Point mutations in a minibinder designed against a Gallaecimonas GCN5 N-acetyltransferase

The target is a GCN5 N-acetyltransferase from Gallaecimonas, and the sequence used may be one domain of the protein. The site spans strands that present hydrophobic and aromatic side chains, together with neighboring loops and helices rich in charged residues. Every structure and outcome described here comes from computational prediction, and none is measured.

Target sequence: MINSRHYLSFDRMKDGTPVFVRAVRREDKYALLKAYEHMSDRSIYYRFMRPKWQMSLDEAARFTDVDFENHVAIAAGHYSDKGEEEALGIGRYIVLPGTKVKRAEFACAVVDSLQSHGVGFILFNHLVKIAREQGIEEFVAEVLPQNRGMIGVFRKSGLPTRTIMEDGLLRVNLDLRQRREVLEWD

Starting binder, 93 residues: FEHEFVDMDPEEKAIYERIKGDKKKLIIMAIYFRITDAIQSAMKKKLFNKVTSKYGNDSPEEMIKKGAGDRKNFHETYEKEKRKLLEILEALV

Here is the predicted structure of the unmutated complex.
Amino acid sequence: MINSRHYLSFDRMKDGTPVFVRAVRREDKYALLKAYEHMSDRSIYYRFMRPKWQMSLDEAARFTDVDFENHVAIAAGHYSDKGEEEALGIGRYIVLPGTKVKRAEFACAVVDSLQSHGVGFILFNHLVKIAREQGIEEFVAEVLPQNRGMIGVFRKSGLPTRTIMEDGLLRVNLDLRQRREVLEWD
Amino acid sequence: FEHEFVDMDPEEKAIYERIKGDKKKLIIMAIYFRITDAIQSAMKKKLFNKVTSKYGNDSPEEMIKKGAGDRKNFHETYEKEKRKLLEILEALV
Repeated sequence: MINSRHYLSFDRMKDGTPVFVRAVRREDKYALLKAYEHMSDRSIYYRFMRPKWQMSLDEAARFTDVDFENHVAIAAGHYSDKGEEEALGIGRYIVLPGTKVKRAEFACAVVDSLQSHGVGFILFNHLVKIAREQGIEEFVAEVLPQNRGMIGVFRKSGLPTRTIMEDGLLRVNLDLRQRREVLEWD
Repeated sequence: FEHEFVDMDPEEKAIYERIKGDKKKLIIMAIYFRITDAIQSAMKKKLFNKVTSKYGNDSPEEMIKKGAGDRKNFHETYEKEKRKLLEILEALV
């Protein structure tokens, strides 16, 4: 059983660099704000669908204010040689109300210099693991068509997907149940 | 200032709701959070360094398995320290 509030795990980037993957906590507001400030306008736009703004510490802290029941957030990071925490990315899901199929909206953001290093896939996979333990059956994501990195994460996952274009955005549904409802009965 | 009063467990939230109209008590609670956050951050750093030093050549799955005791120790130690500080907070507010 995975306790999402105490989630603490490890992984590696493509280059073998070890990273932690853990539940986001209040103390992460400083590292999140620092990572946000170094992210490109494009990466911010891909995540938030709005131009980059000057994020306050209060706003960064709100990204850490999750209940770990219907809103789960995890961060990937490591420590520099000088011992400073370096945030590589954050991922989260939010459970969607009122459906027969239990669904959650997935989103993540990765620091620009580490895109294509596998951090987005790491965050996605760890969130899938947590979501399955919580009984979530589908992820939904809204992604700009130009966000090839995120589209690539979904393709690499091997999960059954359905994609439609709606109002200039790709709406991607990913089936977390894949073994019994799709292909792997018995 | 408001960034201090997020990510609260049920016990902390109950205290906050009781004192949220009293600025002096809120400052005390903010200090409590800064102390508990600093302790947790230092312990997470030690845990990461310990696990990567001991199991850094293992696969991620093996690191997770072999580090289970270290993670349990981390959680138990932090909760013990936090409990002490929570009792002090209760006494001051």

In the starting model, the binder's second and third helices cover the strands around target L8, F10, F20 and Y79. The binder's N-terminal loop runs along the charged region, past target R25, R26, K29, D58 and D65. Each mutant is made from the running best, initially the starting binder, and is compared with it.

The mutation F48Y adds a hydroxyl to a phenylalanine in the binder's second helix that rests against target F10, P18, V19, F20 and Y79. It is computed to be neutral and is not kept. The tyrosine still meets F10, F20 and Y79 but loses P18 and V19, which suggests that contact with the target's aromatic residues is the more important part of this ring's role.

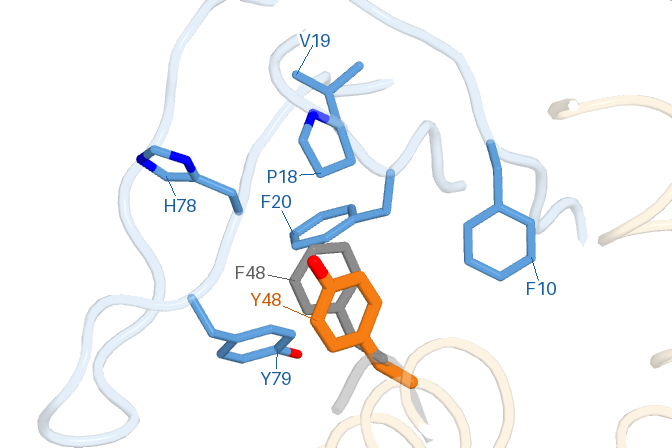
F48Y beside target F10, P18, V19, F20 and Y79, with the old side chain in gray, the new one in orange and target residues in blue. Throughout, dashed lines are the polar contacts of just the one model drawn; a bond that most other predictions lack is treated as absent in the text.

In the binder's N-terminal loop, D7N replaces an aspartate that forms salt bridges with target R5 and R25 and backbone hydrogen bonds with R26 and D65. The change is computed to be favorable, and this mutant becomes the running best. The asparagine gives up the salt bridges, stays against R25 and R26, and hydrogen bonds to the backbone of target V24 and T64. Binder D9 also comes into contact with target R5. A likely explanation is that a negative charge fits poorly so near target D65 and the surrounding backbone carbonyls, despite the arginines.

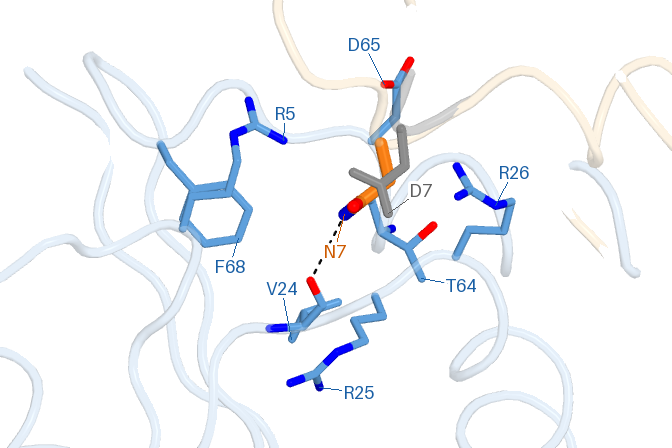
D7N among target R5, V24, R25, R26, T64 and D65.

K44F alters a lysine in the binder's second helix that lies against target R22 and close to the like charge of R25. It is computed to be strongly favorable and is carried forward with D7N. The phenylalanine contacts target L8 as well as R22, and binder S41 gains a hydrogen bond to target R25. The mutation probably both relieves repulsion from the arginines and extends the hydrophobic contact over the strands.

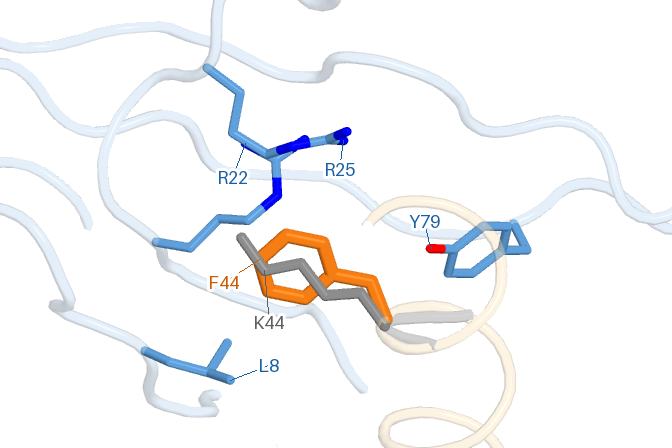
K44F with target L8, R22, R25 and Y79.

D37E and F48L are made together in the second helix. Binder D37 forms a salt bridge with target R26 while sitting against the like-charged E27, and binder F48 touches target F10, P18, V19, F20, H78 and Y79. The pair is computed to be strongly unfavorable and is discarded. The mutant cannot be placed reliably on the target, so its contacts are unknown. Leucine may fill the aromatic site poorly, or the longer glutamate may sit badly between R26 and E27, but neither mutation is tested alone.

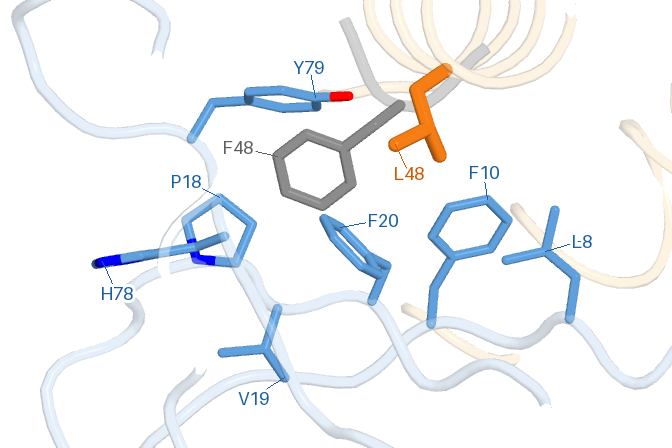
F48L with target F10, P18, V19, F20, H78 and Y79.

I64N and R71I both fall in the binder's third helix. I64 only grazes target S9 and F10, while R71 lies against target L8 and F10 and hydrogen bonds to the L8 backbone. Together they are computed to be favorable, so the running best now carries D7N, K44F, I64N and R71I. Binder N64 touches target F10 and hydrogen bonds to its backbone and to S9. Binder I71 keeps the contacts with L8 and F10 without the arginine's hydrogen bond. The gain could come from polar pairing along the strand, from a nonpolar side chain that better suits L8 and F10, or from both.

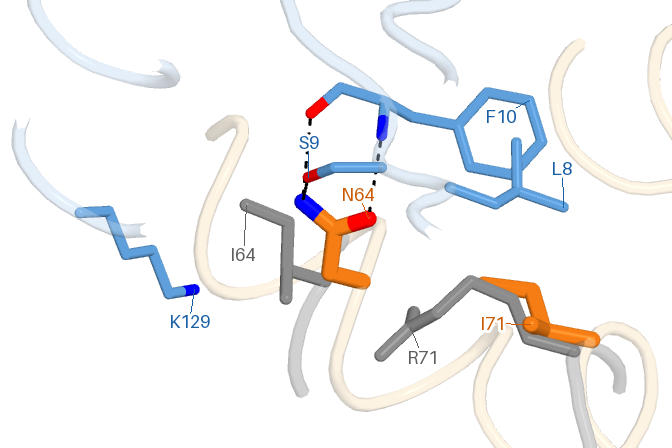
I64N and R71I beside target L8, S9 and F10.

V6T puts a hydroxyl in place of a methyl group on a binder loop residue that touches target R26, A61 and D65. The effect is computed to be negligible, and valine stays. Threonine retains the backbone hydrogen bond to R26 and the contact with D65, but no longer rests against R26 or A61. Binder H3 also loses hydrogen bonds to target K29 and D58. The lost contacts seem to contribute little.

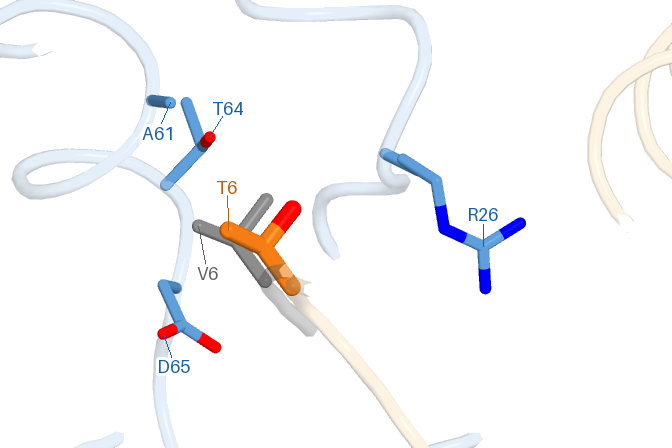
V6T with target R26, A61, T64 and D65.

Q40E introduces a negative charge where a glutamine of the binder's second helix leans on target R25. This mutant is computed to be about level with the running best and is not adopted. The glutamate forms a salt bridge with R25, and the backbone of binder D37 gains a hydrogen bond to the same arginine. The attraction may only repay the cost of drawing the charged groups out of water.

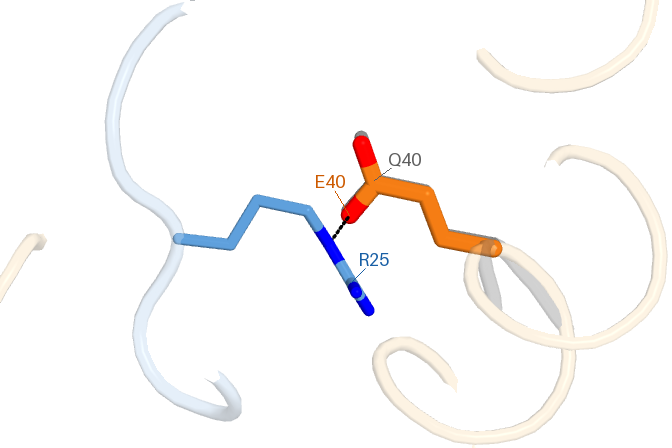
Q40E next to target R25.

Near the binder's N terminus, H3D replaces a histidine that contacts target K29, L57 and D58, with a side-chain hydrogen bond to K29 and backbone hydrogen bonds to K29 and D58. It is computed to be neither favorable nor unfavorable, so histidine remains. The aspartate preserves the contacts and backbone bonds and forms a salt bridge with K29, but it also brings a like charge near target D58. Attraction and repulsion may roughly cancel.

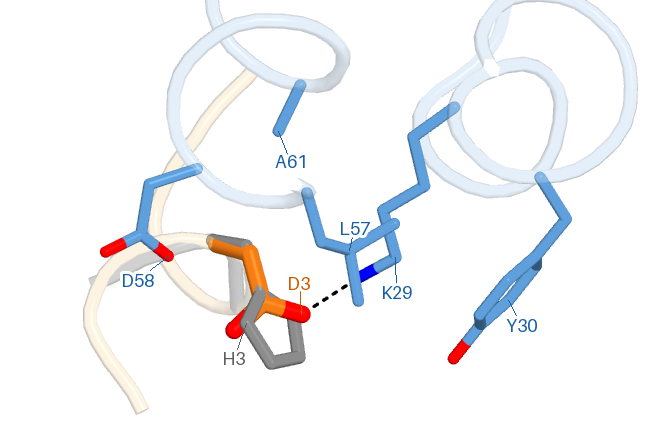
H3D with target K29, Y30, L57, D58 and A61.

H3Y changes the same histidine, this time alongside F33L, which alters a phenylalanine of the binder's second helix that touches target R26. The combination is computed to be neutral and leaves the running best unchanged. Tyrosine still lies against target K29, L57 and D58 but makes none of the histidine's hydrogen bonds. Leucine keeps the contact with R26, to which binder N7 gains a backbone hydrogen bond. Both positions appear tolerant, although opposing effects cannot be excluded.

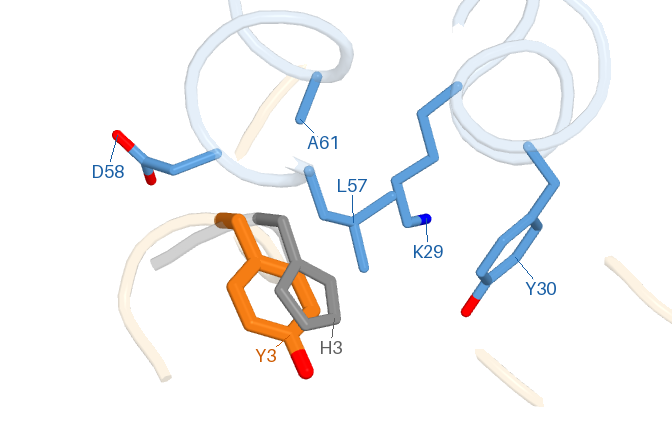
H3Y with target K29, Y30, L57, D58 and A61.

In the binder's third helix, H75N shortens a residue that touches target H6 and L8 and hydrogen bonds to the H6 backbone. The computed outcome is essentially unchanged, and the mutation is dropped. Asparagine makes no persistent contact with the target, so the histidine's interactions probably add little to predicted binding.

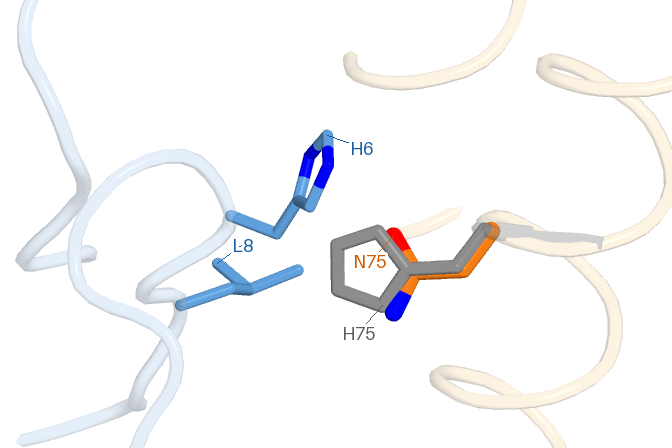
H75N beside target H6 and L8.

F44Y adds a hydroxyl to the binder ring that, in the running best, sits among target L8, F20, R22 and Y79. The two rings are computed to be about equally favorable, and phenylalanine is retained. Tyrosine keeps L8 and R22 and trades F20 and Y79 for target R25. New hydrogen bonds link binder D37 and Q40 to target R25, and binder K45 to target Y79. The position seems to accept either uncharged ring against L8 and R22.

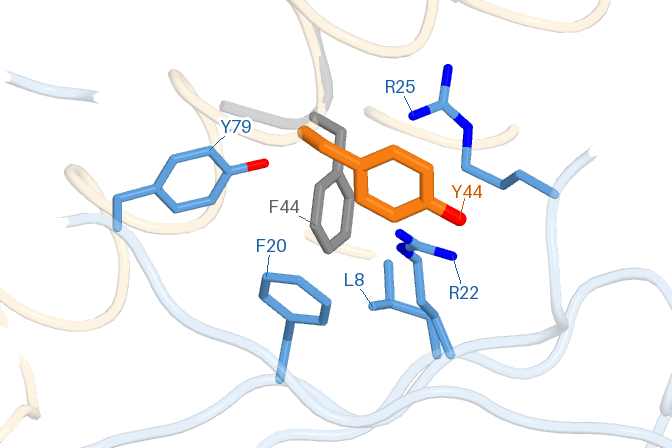
F44Y among target L8, F20, R22, R25 and Y79.

D58L changes the binder's own D58, a loop residue between the second and third helices whose backbone hydrogen bonds to target R12. The substitution is computed to be neutral and is not carried forward. Leucine makes the same bond. Because the contact runs through the main chain, the identity of the side chain probably matters little.

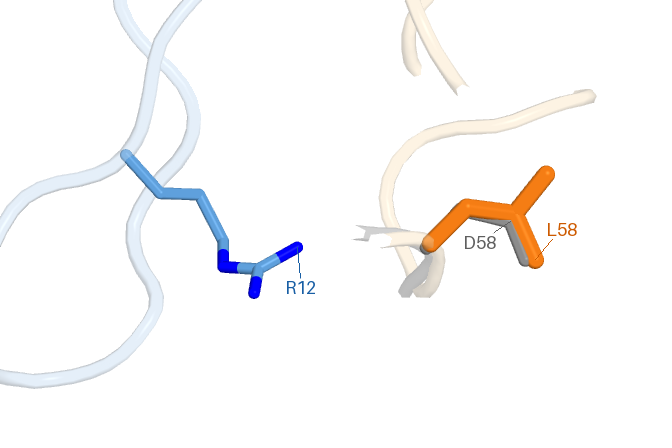
Binder mutation D58L next to target R12.

P10T and K45T are combined in one mutant. Binder P10, in the first helix, only brushes target R5, while binder K45, in the second, lies along target Y79 and G83 and hydrogen bonds to the G83 backbone. This mutant is computed to be unfavorable and is set aside. T10 has no stable contact with the target, and T45 keeps only Y79. In the binder's N-terminal loop, the hydrogen bonds of H3 rearrange and V6 loses target A61. Threonine may be too short to reach G83, but removing the proline could also shift the adjacent loop, and the two effects are not separated.

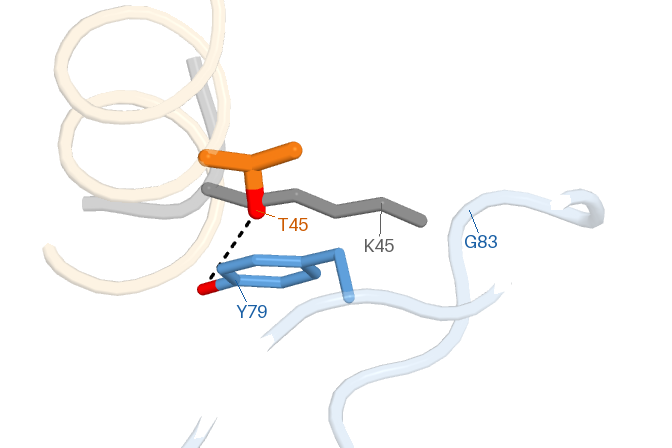
K45T with target Y79 and G83.

F44K puts lysine back in place of the binder ring that contacts target L8, F20, R22 and Y79. The reversion is computed to be unfavorable, so F44 stays. Lysine still touches L8 and R22, hydrogen bonds to Y79 and forms a salt bridge with target E85, yet it loses F20 and places a positive charge near target R22 and R25. The new polar contacts apparently fail to offset that repulsion and the loss of the ring, in agreement with the results for K44F and F44Y.

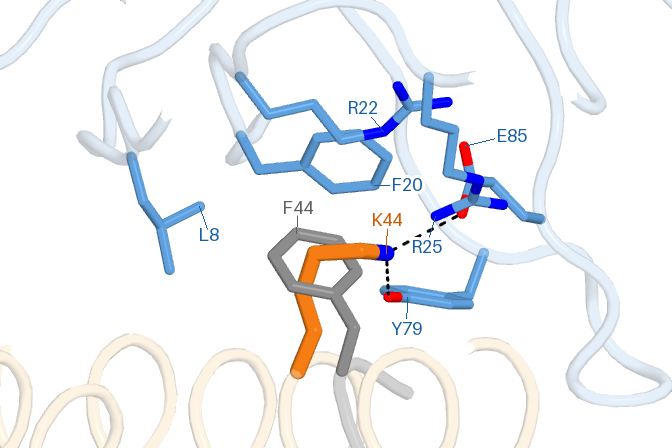
F44K among target L8, F20, R22, R25, Y79 and E85.

N7L replaces the binder asparagine that hydrogen bonds to the backbone of target V24 and T64 and touches R25, R26 and T64. Leucine is computed to be about as favorable as asparagine, which remains in the running best. It forgoes those side-chain hydrogen bonds, nestles against target V24, R25, T64, D65, V66 and F68, and makes backbone hydrogen bonds to R26 and D65. Since a polar and a nonpolar residue fare alike, the earlier gain from D7N plausibly owes much to removing the negative charge, with leucine's broader contact perhaps standing in for the amide's bonds.

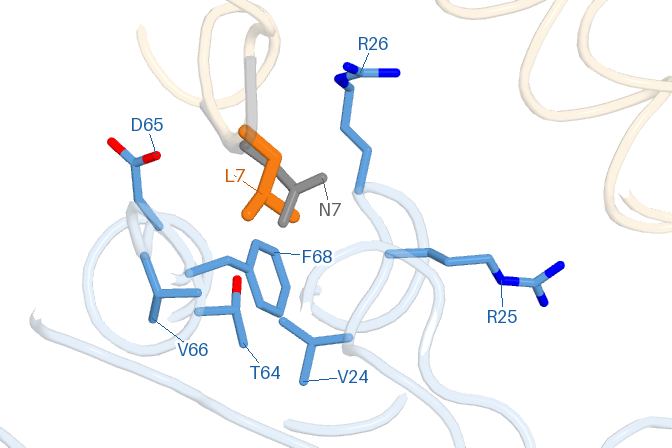
N7L among target V24, R25, R26, T64, D65, V66 and F68.

The best design overall carries D7N, K44F, I64N and R71I. It is computed to be far more favorable than the starting binder, and its interface is predicted with confidence.

Final binder: FEHEFVNMDPEEKAIYERIKGDKKKLIIMAIYFRITDAIQSAMFKKLFNKVTSKYGNDSPEEMNKKGAGDIKNFHETYEKEKRKLLEILEALV

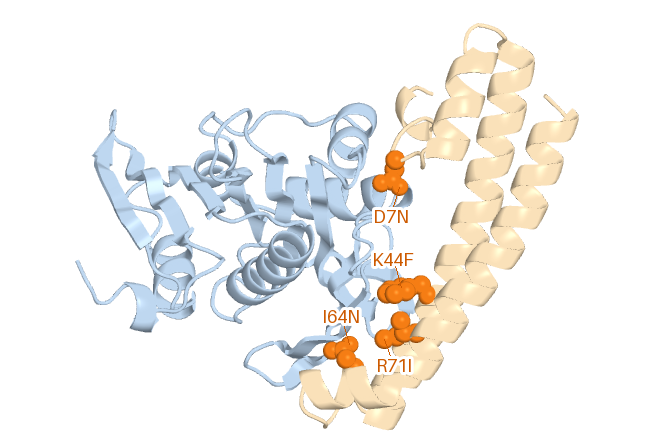
The whole final complex, with the target in pale blue, the binder in pale orange and the side chains that differ from the start as orange spheres.

The predictions favor a binder that covers target L8, F10, F20 and Y79 with uncharged, largely hydrophobic side chains. The clearest case is binder position 44, where phenylalanine or tyrosine is preferred to lysine. Either ring also serves at position 48. In the third helix, the predictions favor N64 and I71 as a pair, one hydrogen bonding to the target strand and the other covering its nonpolar side chains. In the N-terminal loop, they favor an uncharged residue at position 7, whether asparagine or leucine.

The features to avoid are a positive charge at binder position 44 and a negative charge at position 7. Keeping binder D37, F48, P10 and K45 is prudent, although the unfavorable changes there are seen only in pairs. Binder positions 3, 6, 33, 40, 58 and 75 tolerate the substitutions tried, and added salt bridges to target R25 or K29 bring no clear gain in predicted binding.